Mutations in a minibinder against a Streptomyces SMI1/KNR4 family protein

The target is an SMI1/KNR4 family protein from Streptomyces.

Target sequence: MTDDELLLAVRAHVAGRGLPGPASVQDVAAFEQMVGHPMPDLLKSLYLEVANGGFGPKKTLSLTDTGNWFSDRADLTMAYHDFTTDPDHQLPPGIVPLMDRGCAMWALIDFRTADGQMWDWDPNLCCLPHALAPLEQSLAQWLADWLHDVMPDGPYPHRELSSRDCPDR

Starting binder sequence: PPADRTPEEREDARALAAQMRRAAEYNGRKLQRRVRRRNGGAAALAEDIEEFREYFEYHIRARGLPELFPLLDDLVAALERRFLGR

Here is the predicted structure of the unmutated complex.
Amino acid sequence: MTDDELLLAVRAHVAGRGLPGPASVQDVAAFEQMVGHPMPDLLKSLYLEVANGGFGPKKTLSLTDTGNWFSDRADLTMAYHDFTTDPDHQLPPGIVPLMDRGCAMWALIDFRTADGQMWDWDPNLCCLPHALAPLEQSLAQWLADWLHDVMPDGPYPHRELSSRDCPDR
Amino acid sequence: PPADRTPEEREDARALAAQMRRAAEYNGRKLQRRVRRRNGGAAALAEDIEEFREYFEYHIRARGLPELFPLLDDLVAALERRFLGR
């Protein structure tokens, strides 16, 4: 499935759901400045051509605050700022929280990669080496799995907890 | 804990119990942010609490520590009282 075909399929899949109108080019540019890396092209097209959030599995964050939040954070700006500056989270710069998975877990997208390498983050785990892990998916593959119903509707399968390798958390 | 638990199993149980309590506090702050922003109403809060329950049910079973189900029930009930008015 090409990116253009995927973009059309996502648009058709979310049609009629009352999602927010698309984001602006200015909002994309401002967020890219905050992160220090360009937004992966497919994600940029989704925000500019489909909706300001709400596409994807459980509901992706808005790029900018629409007043109707899909998570306990308003948008990508709030989530990225909170998690990269909070001493308790210390999310590495360039990896952006994209979708709230429930139970405080996140799917994230790596702006350092052109294809948008996806990551899994489970802050319920006791240490950062176990909390953050790459997935074997680009954004395109992650969305295709969602559209083809090979991704669970509920909480994603959890990584096993390992208490023995984590310092006192 | 069961009477035949090894010292290692007792420590695993203590560690998971502590993790469950920390996670309940962390997820409680997430729920509080949703309430302050009037985000999703009671159905969204109930869904978040159910996801918390499902996460730890899985890990209790995966580690073979069923003695922790009463703690999970207590933590879920506390979240339900605070956020759903039960």
């Amino acid at each position: 499935m090409t990116d253009d075909e995927l973009l059309l399929a996502v648009r058709a899949h979310v049609a009629g759901r009352g999602l927010p109108g698309p984001a602006s080019v200015q909002d994309v540019a401002a967020f890219e400045q905050m992160v220090g890396h360009p937004m992966p092209d497919l994600l940029k097209s989704l925000y500019l051509e489909v909706a300001n959030g709400g596409f994807g599995p459980k509901k992706t964050l808005s790029l900018t605050d629409t007043g109707n939040w899909f998570s306990d954070r308003a948008d990508l700006t709030m989530a990225y700022h909170d998690f990269t500056t909070d001493p308790d989270h210390q999310l590495p710069p360039g990896i952006v929280p994209l979708m709230d998975r429930g139970c405080a877990m996140w799917a994230l997208i790596d702006f350092r990669t052109a294809d948008g390498q996806m990551w899994d983050w489970d802050p319920n785990l006791c240490c950062l080496p176990h909390a953050l892990a790459p997935l074997e998916q680009s954004l395109a593959q992650w969305l295709a799995d969602w559209l083809h119903d090979v991704m669970p509707d509920g909480p994603y399968p959890h990584r096993e907890l390992s208490s023995r390798d984590c310092p006192d958390r | 804990p069961p009477a035949d638990r090894t010292p290692e199993e007792r420590e695993d149980a203590r560690a998971l119990a502590a993790q469950m309590r920390r996670a309940a506090e962390y997820n409680g702050r997430k729920l509080q942010r949703r309430v302050r922003r009037r985000n999703g109403g009671a159905a969204a809060l109930a869904e978040d609490i159910e996801e918390f329950r499902e996460y730890f049910e899985y890990h209790i079973r995966a580690r073979g520590l069923p003695e922790l189900f009463p703690l999970l029930d207590d933590l879920v009930a506390a979240l339900e009282r605070r956020f759903l008015g039960r």

The structures and binding outcomes described here are computed predictions, not measurements.

1. If a variant with p.Gln19Phe and p.Tyr26Leu were built, would it bind better than the starting binder, our initial working design? Probably not; they are predicted to be about even. In binder helix 1, Phe19 trades a hydrogen bond to the backbone of target Asn124 for packing against Asn124, Leu125 and Leu161. Leu26 loses the tyrosine's hold on target His89, keeps Ala104 and Pro123, and adds Asn124. Gains and losses may cancel, and neither mutation is kept.

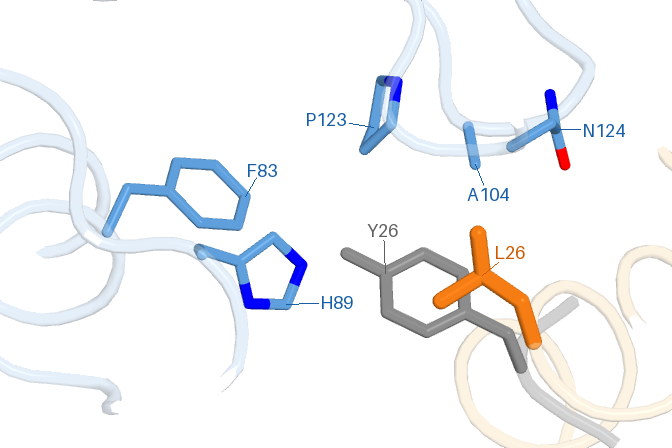
The p.Tyr26Leu site near target His89, Ala104, Pro123 and Asn124, with the old side chain gray, the new one orange and target residues blue. Throughout, dashed lines are the polar contacts of just the one model drawn; the text follows the consensus of the predictions, so the two can differ.

2. Is p.Tyr55Gly favourable or unfavourable for binding? Strongly unfavourable, by prediction. Tyr55, in binder helix 2, lies against target Cys103, Met105, Asp122 and Asn124 and hydrogen-bonds to Asp122. Glycine removes both ring and hydroxyl and may also loosen the helix. The variant cannot be placed reliably on the target, so this explanation is inferred from the old contacts alone.

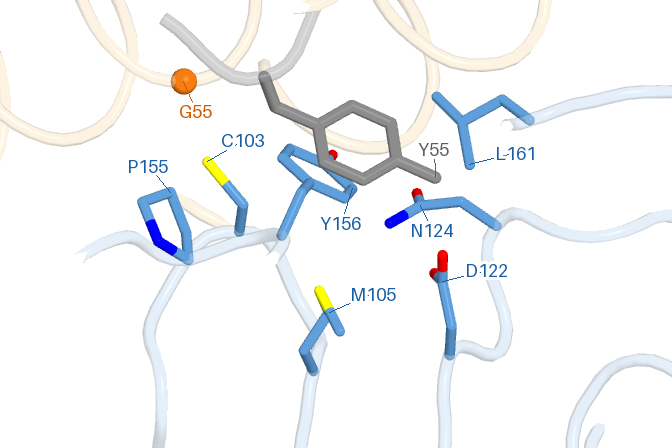
The p.Tyr55Gly site with target Cys103, Met105, Asp122 and Asn124.

3. Would p.Ala23Thr with p.His59Met compromise the binder's hold on the target? Yes, the predicted hold is weaker. Thr23 in helix 1 rests against target Asn124 as alanine did, but binder Asn27 loses its hydrogen bond to that residue, perhaps through crowding. In helix 2, His59 only grazes target His158, and methionine finds no lasting partner. This pair alone cannot show which mutation is responsible.

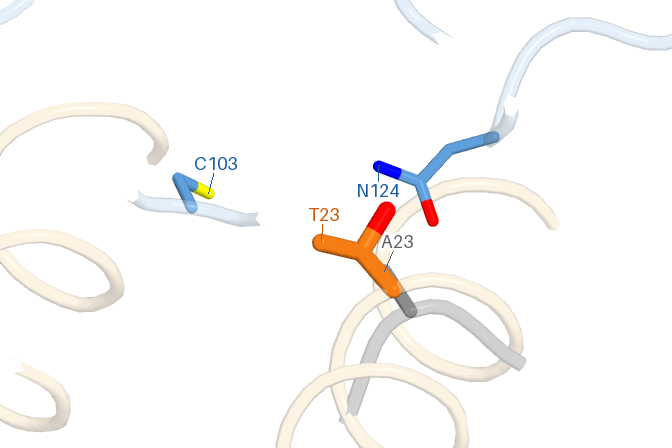
The p.Ala23Thr site beside target Cys103 and Asn124.

4. Would a variant carrying p.Glu8Asp and p.Tyr55Gly beat the working design? Probably not; it is predicted to fall far short. Asp8 in helix 1 preserves the salt bridge to target Arg164. Gly55 gives up all of the tyrosine's contacts and merely brushes target Pro155. Since p.Tyr55Gly alone is already very costly, it probably accounts for most of this loss.

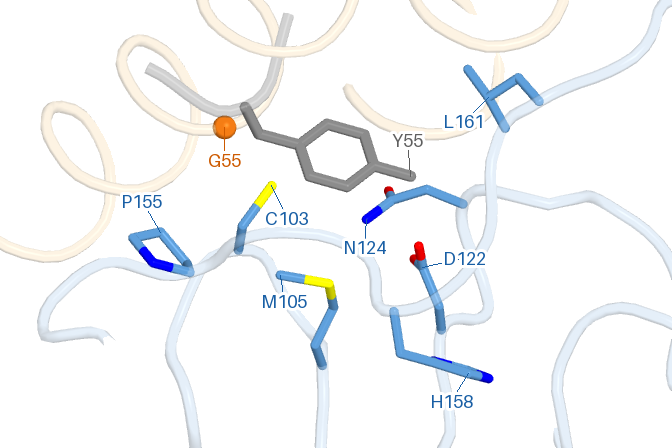
The p.Tyr55Gly site with target Cys103, Met105, Asp122, Asn124 and Pro155.

5. Are p.Glu8Asn and p.Phe52Met together favourable or unfavourable? Unfavourable for predicted binding. Uncharged Asn8 cannot keep the salt bridge to target Arg164 and hardly reaches it. Met52 in helix 2 still meets target Cys103, though with a flexible chain in place of a flat ring. Either the lost charge or the altered packing could be responsible.

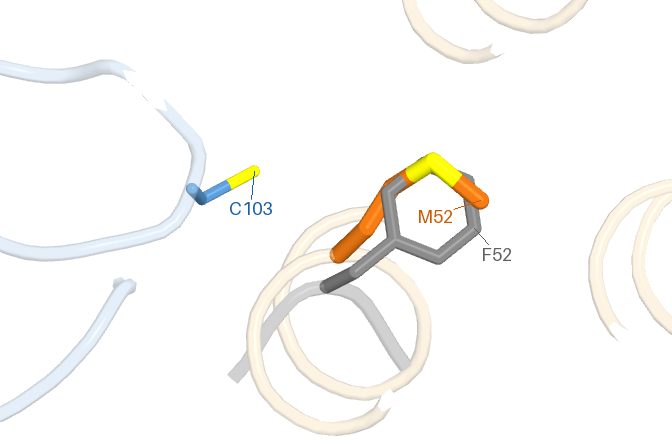
The p.Phe52Met site beside target Cys103.

6. Is p.Lys30Leu likely to compromise the hold? Unlikely; the modelled hold stays about the same. Lys30 in helix 1 forms salt bridges with target Asp72 and Asp100, whereas leucine leans on target Ala104. Those bridges appear dispensable, or else new contacts make up for them. The working design keeps its lysine.

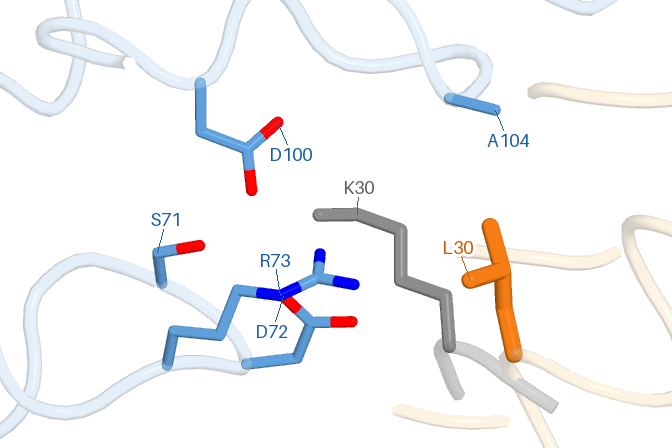
The p.Lys30Leu site with target Asp72, Asp100 and Ala104.

7. Assuming the p.Asn27Leu variant were built, would it outdo the working design? Probably not; its computed binding is far worse. Asn27 in helix 1 sits against target Cys103 and hydrogen-bonds to Asn124 and the backbone of Ala104. Leucine is similar in size, but its side chain cannot form these bonds and settles on nothing in the target. This spot seems to need a polar group.

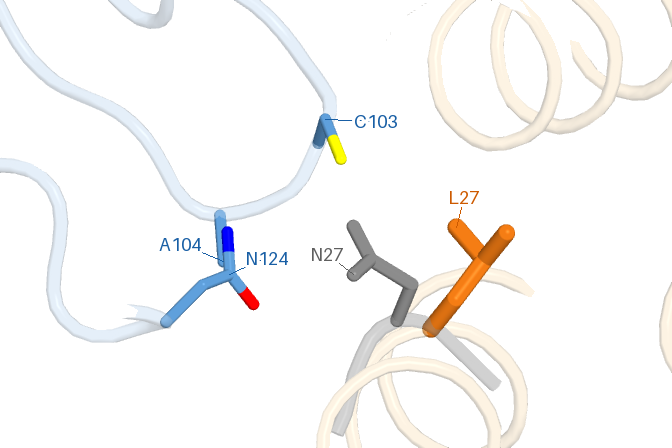
The p.Asn27Leu site with target Cys103, Ala104 and Asn124.

8. Does combining p.Arg33Phe and p.Asn39Thr help or hinder binding? It is predicted to hinder it. Phe33 in helix 1 stays against target Arg73 and removes a close pairing of positive charges, but forfeits the salt bridge to target Asp72. In the binder's loop, Thr39 keeps contact with target Trp69 but loses the hydrogen bond to the Ser71 backbone. Either polar loss may outweigh the relief from repulsion.

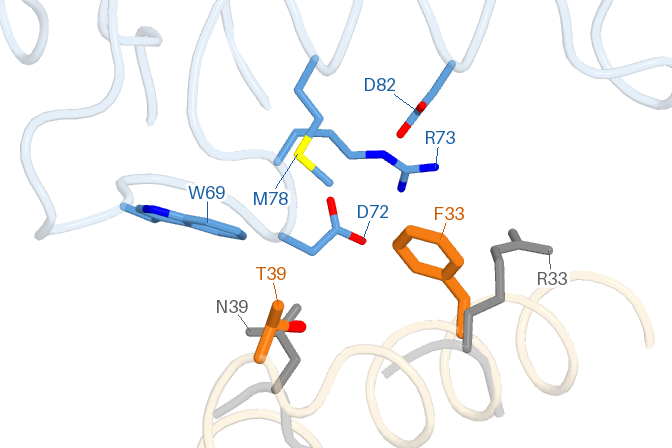
The p.Arg33Phe and p.Asn39Thr sites near target Trp69, Asp72 and Arg73, with the old binder laid onto the new pose.

9. Would p.Glu51Leu compromise the binder's grip? Unlikely; the grip is predicted to tighten. Glu51 in helix 2 forms a salt bridge with target Lys58, while leucine nestles against target Gly102 and Pro155. Covering this small nonpolar patch may be worth more than the charge pair, since charged groups are costly to draw out of water. The mutation joins the working design.

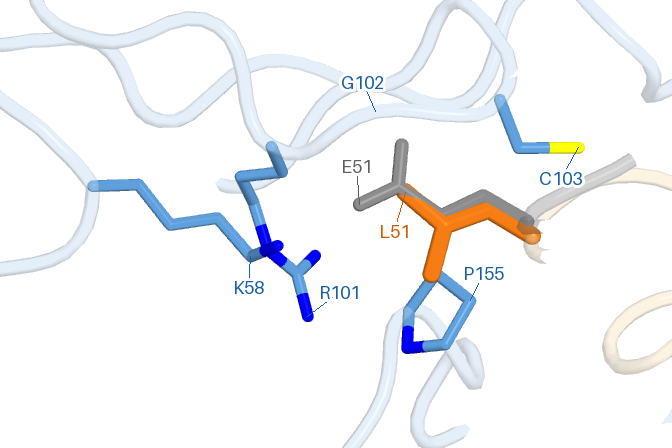
The p.Glu51Leu site with target Lys58, Gly102 and Pro155.

10. Would a variant with p.Tyr26Gln and p.Leu51Ser beat this updated working design? Probably not; it is expected to trail far behind. Gln26 remains against target Ala104 and Pro123, exchanging the His89 contacts for a hydrogen bond to the Pro123 backbone. Ser51 touches target Gly102 and Cys103 but no longer Pro155. Both mutations shed nonpolar surface, a plausible cause, though their shares cannot be separated.

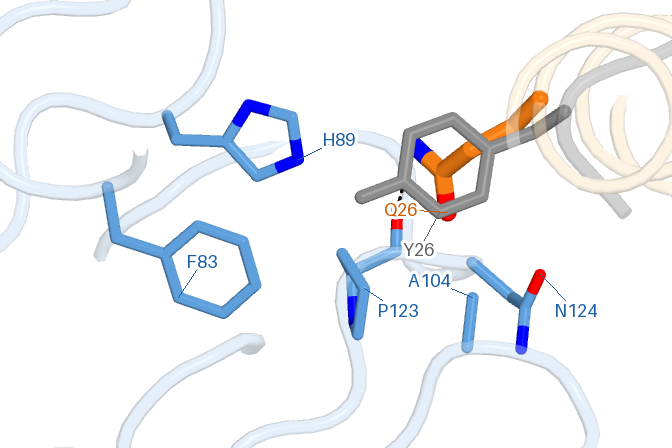
The p.Tyr26Gln site with target His89, Ala104 and Pro123.

11. Is p.Glu54Arg favourable or unfavourable? Neither; it looks neutral in the prediction. Glu54 in helix 2 only skims target Pro155 and Tyr156, and arginine lies more fully against Pro155. Neither forms a salt bridge with the target, which may be why reversing the charge matters so little. The mutation is not carried forward.

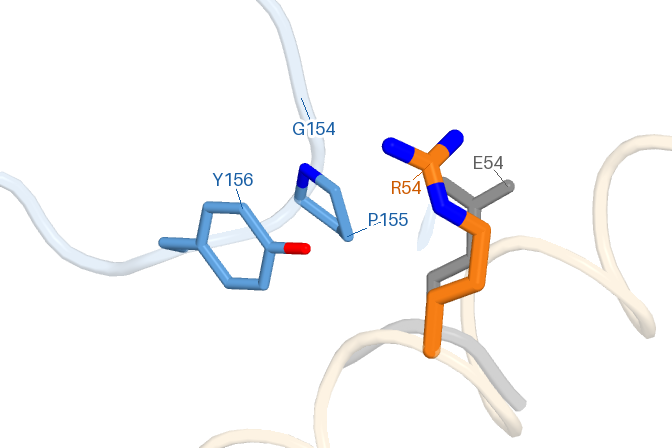
The p.Glu54Arg site with target Gly154, Pro155 and Tyr156.

12. Would p.Asn27Gln with p.Tyr55Leu compromise the hold? Yes, and the predicted loss is large. The longer Gln27 still hydrogen-bonds to target Asn124, but its backbone partner shifts from Ala104 to Cys103. Leu55 retains only target Asn124, losing the Asp122 hydrogen bond and the ring's broad packing. Both positions have been sensitive before, so either mutation could be to blame.

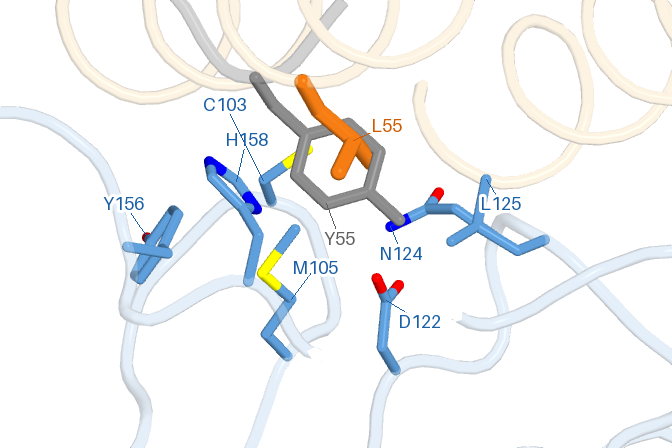
The p.Tyr55Leu site with target Cys103, Met105, Asp122 and Asn124.

13. If p.Ala23Thr were made on its own, would it improve on the working design? Probably not; predicted binding falls sharply. Thr23 gains a hydrogen bond to target Asn124 while binder Asn27 loses its own, as in variant 3. The branched, hydroxyl-bearing threonine may crowd that site or compete for it. Binder Lys30 also loses its bridge to target Asp72, although variant 6 suggests that is tolerable.

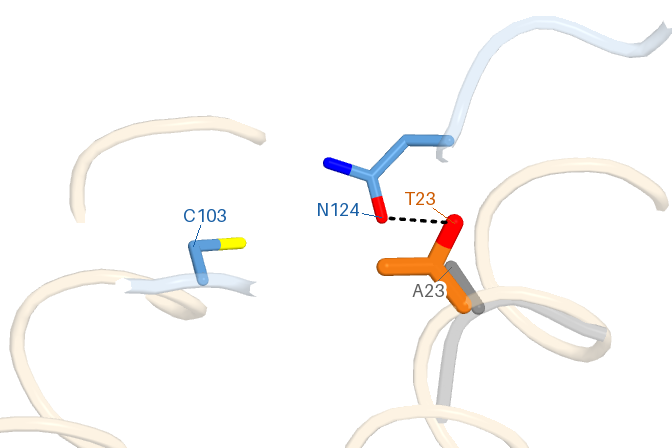
The p.Ala23Thr site with target Cys103 and Asn124.

14. Does p.Leu51Gly work for or against binding? Against it, according to the prediction. Leucine's packing with target Gly102 and Pro155 gives way to faint contact with Cys103 and Pro155. This supports the idea that nonpolar bulk is useful here, though glycine may also destabilise binder helix 2. Leu51 stays.

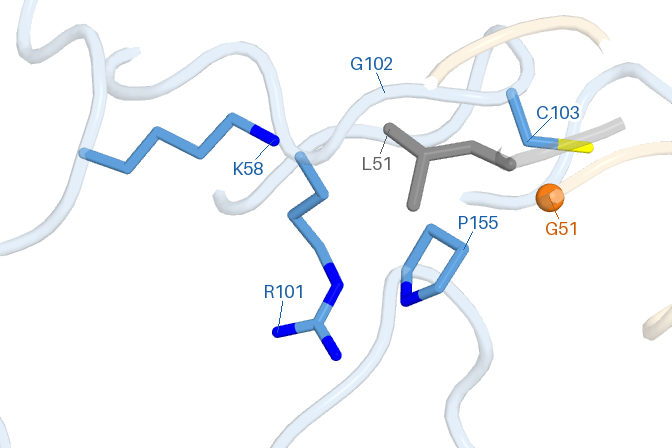
The p.Leu51Gly site with target Gly102, Cys103 and Pro155.

15. Is p.Tyr26Ile likely to compromise the grip? Unlikely; the modelled grip becomes firmer. Ile26 keeps target Pro123 but gives up His89 and Ala104, so its own contacts do not explain the gain. Elsewhere, binder Arg29 and Arg34 form salt bridges with target Asp88 and Asp100 respectively, while binder Lys30 loses its bridge to Asp72. A more compact side chain may let helix 1 settle differently. The working design takes this mutation.

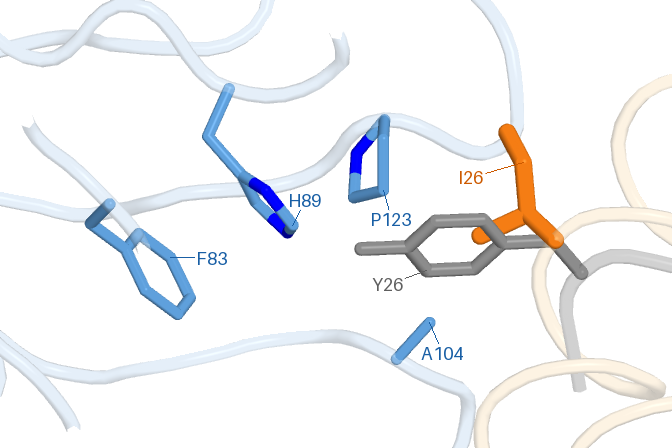
The p.Tyr26Ile site with target Phe83, His89, Ala104 and Pro123.

16. Would a variant with p.Arg34Met and p.Asn39Tyr beat the working design? Most likely, yes; it is predicted to bind better. Met34 in helix 1 stays against target Asp72 but drops the bridge to Asp100. In the loop, Asn39 hydrogen-bonds to the backbone of target Trp69 and Ser71, whereas Tyr39 spreads across Trp69, Phe70, Ser71 and Asp72 and bonds to the Phe70 backbone. That broad aromatic contact is a plausible source of the gain, but neither mutation is tested alone. Both are carried forward.

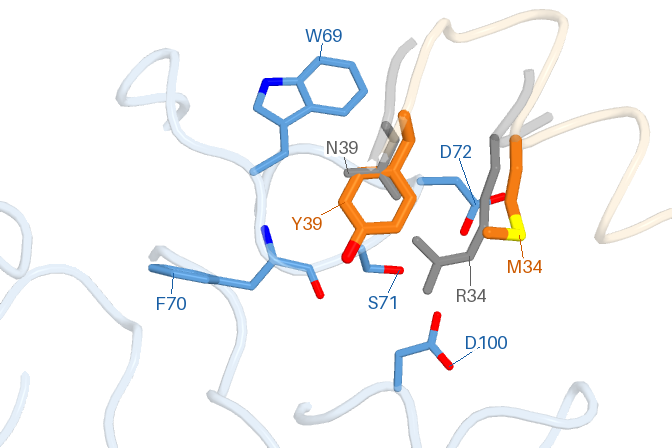
The p.Asn39Tyr and p.Arg34Met sites with target Trp69, Phe70, Ser71, Asp72 and Asp100.

17. Is p.Tyr55Trp favourable or unfavourable? Unfavourable, as computed. Trp55 keeps target Met105 and reaches Pro155, but loses the tyrosine's contacts with Cys103, Asp122, Asn124 and His158, including the hydrogen bond to Asp122. An aromatic ring alone seems insufficient, with tyrosine's shape and hydroxyl suiting the site better. Tyr55 stays.

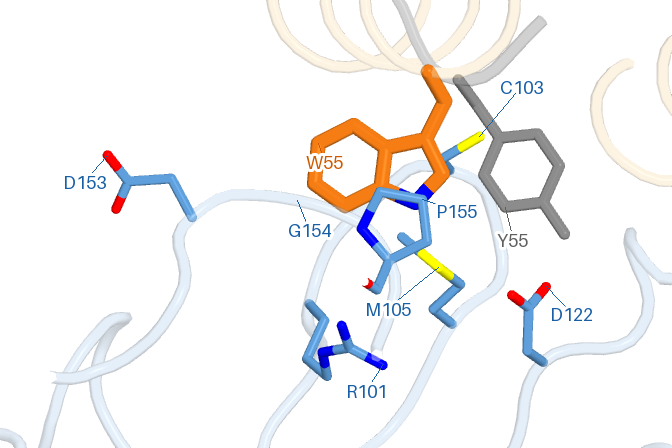
The p.Tyr55Trp site with target Cys103, Met105, Asp122 and Pro155.

The best design overall is variant 16, which carries p.Tyr26Ile, p.Arg34Met, p.Asn39Tyr and p.Glu51Leu. It is predicted to bind far better than the starting binder, and its interface is modelled with confidence.

Final binder sequence: PPADRTPEEREDARALAAQMRRAAEINGRKLQRMVRRRYGGAAALAEDIELFREYFEYHIRARGLPELFPLLDDLVAALERRFLGR

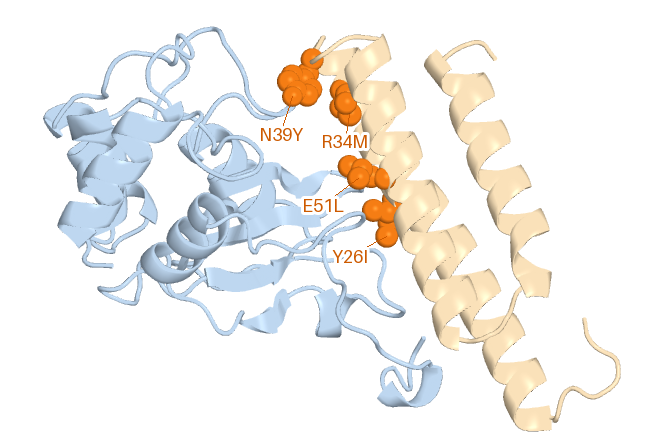
The whole final complex, with the target pale blue, the binder pale orange and the side chains that differ from the start as orange spheres.

What does this target want from a binder? The predictions favour a precise fit around target Cys103, Asp122 and Asn124. On the binder, that means tyrosine at 55 to pack broadly and hydrogen-bond to Asp122, asparagine at 27 to bond to Asn124, and a small alanine at 23 that leaves this bond undisturbed. Around that centre they favour nonpolar side chains: leucine at 51 against target Gly102, and isoleucine at 26 against target Pro123. Tyrosine at 39, lying along target Trp69 to Asp72, is favoured in combination with methionine at 34.

The predictions argue against glycine or tryptophan at binder position 55, leucine at 27, threonine at 23 and glycine at 51. Binder Glu8, Arg33 and Phe52 seem worth keeping, though that evidence comes only from paired mutations, while positions 30 and 54 each tolerate the change tried. Several polar contacts can be traded away, but the modelled binding falls in every variant that loses the bond from Asn27 to target Asn124 or from Tyr55 to target Asp122.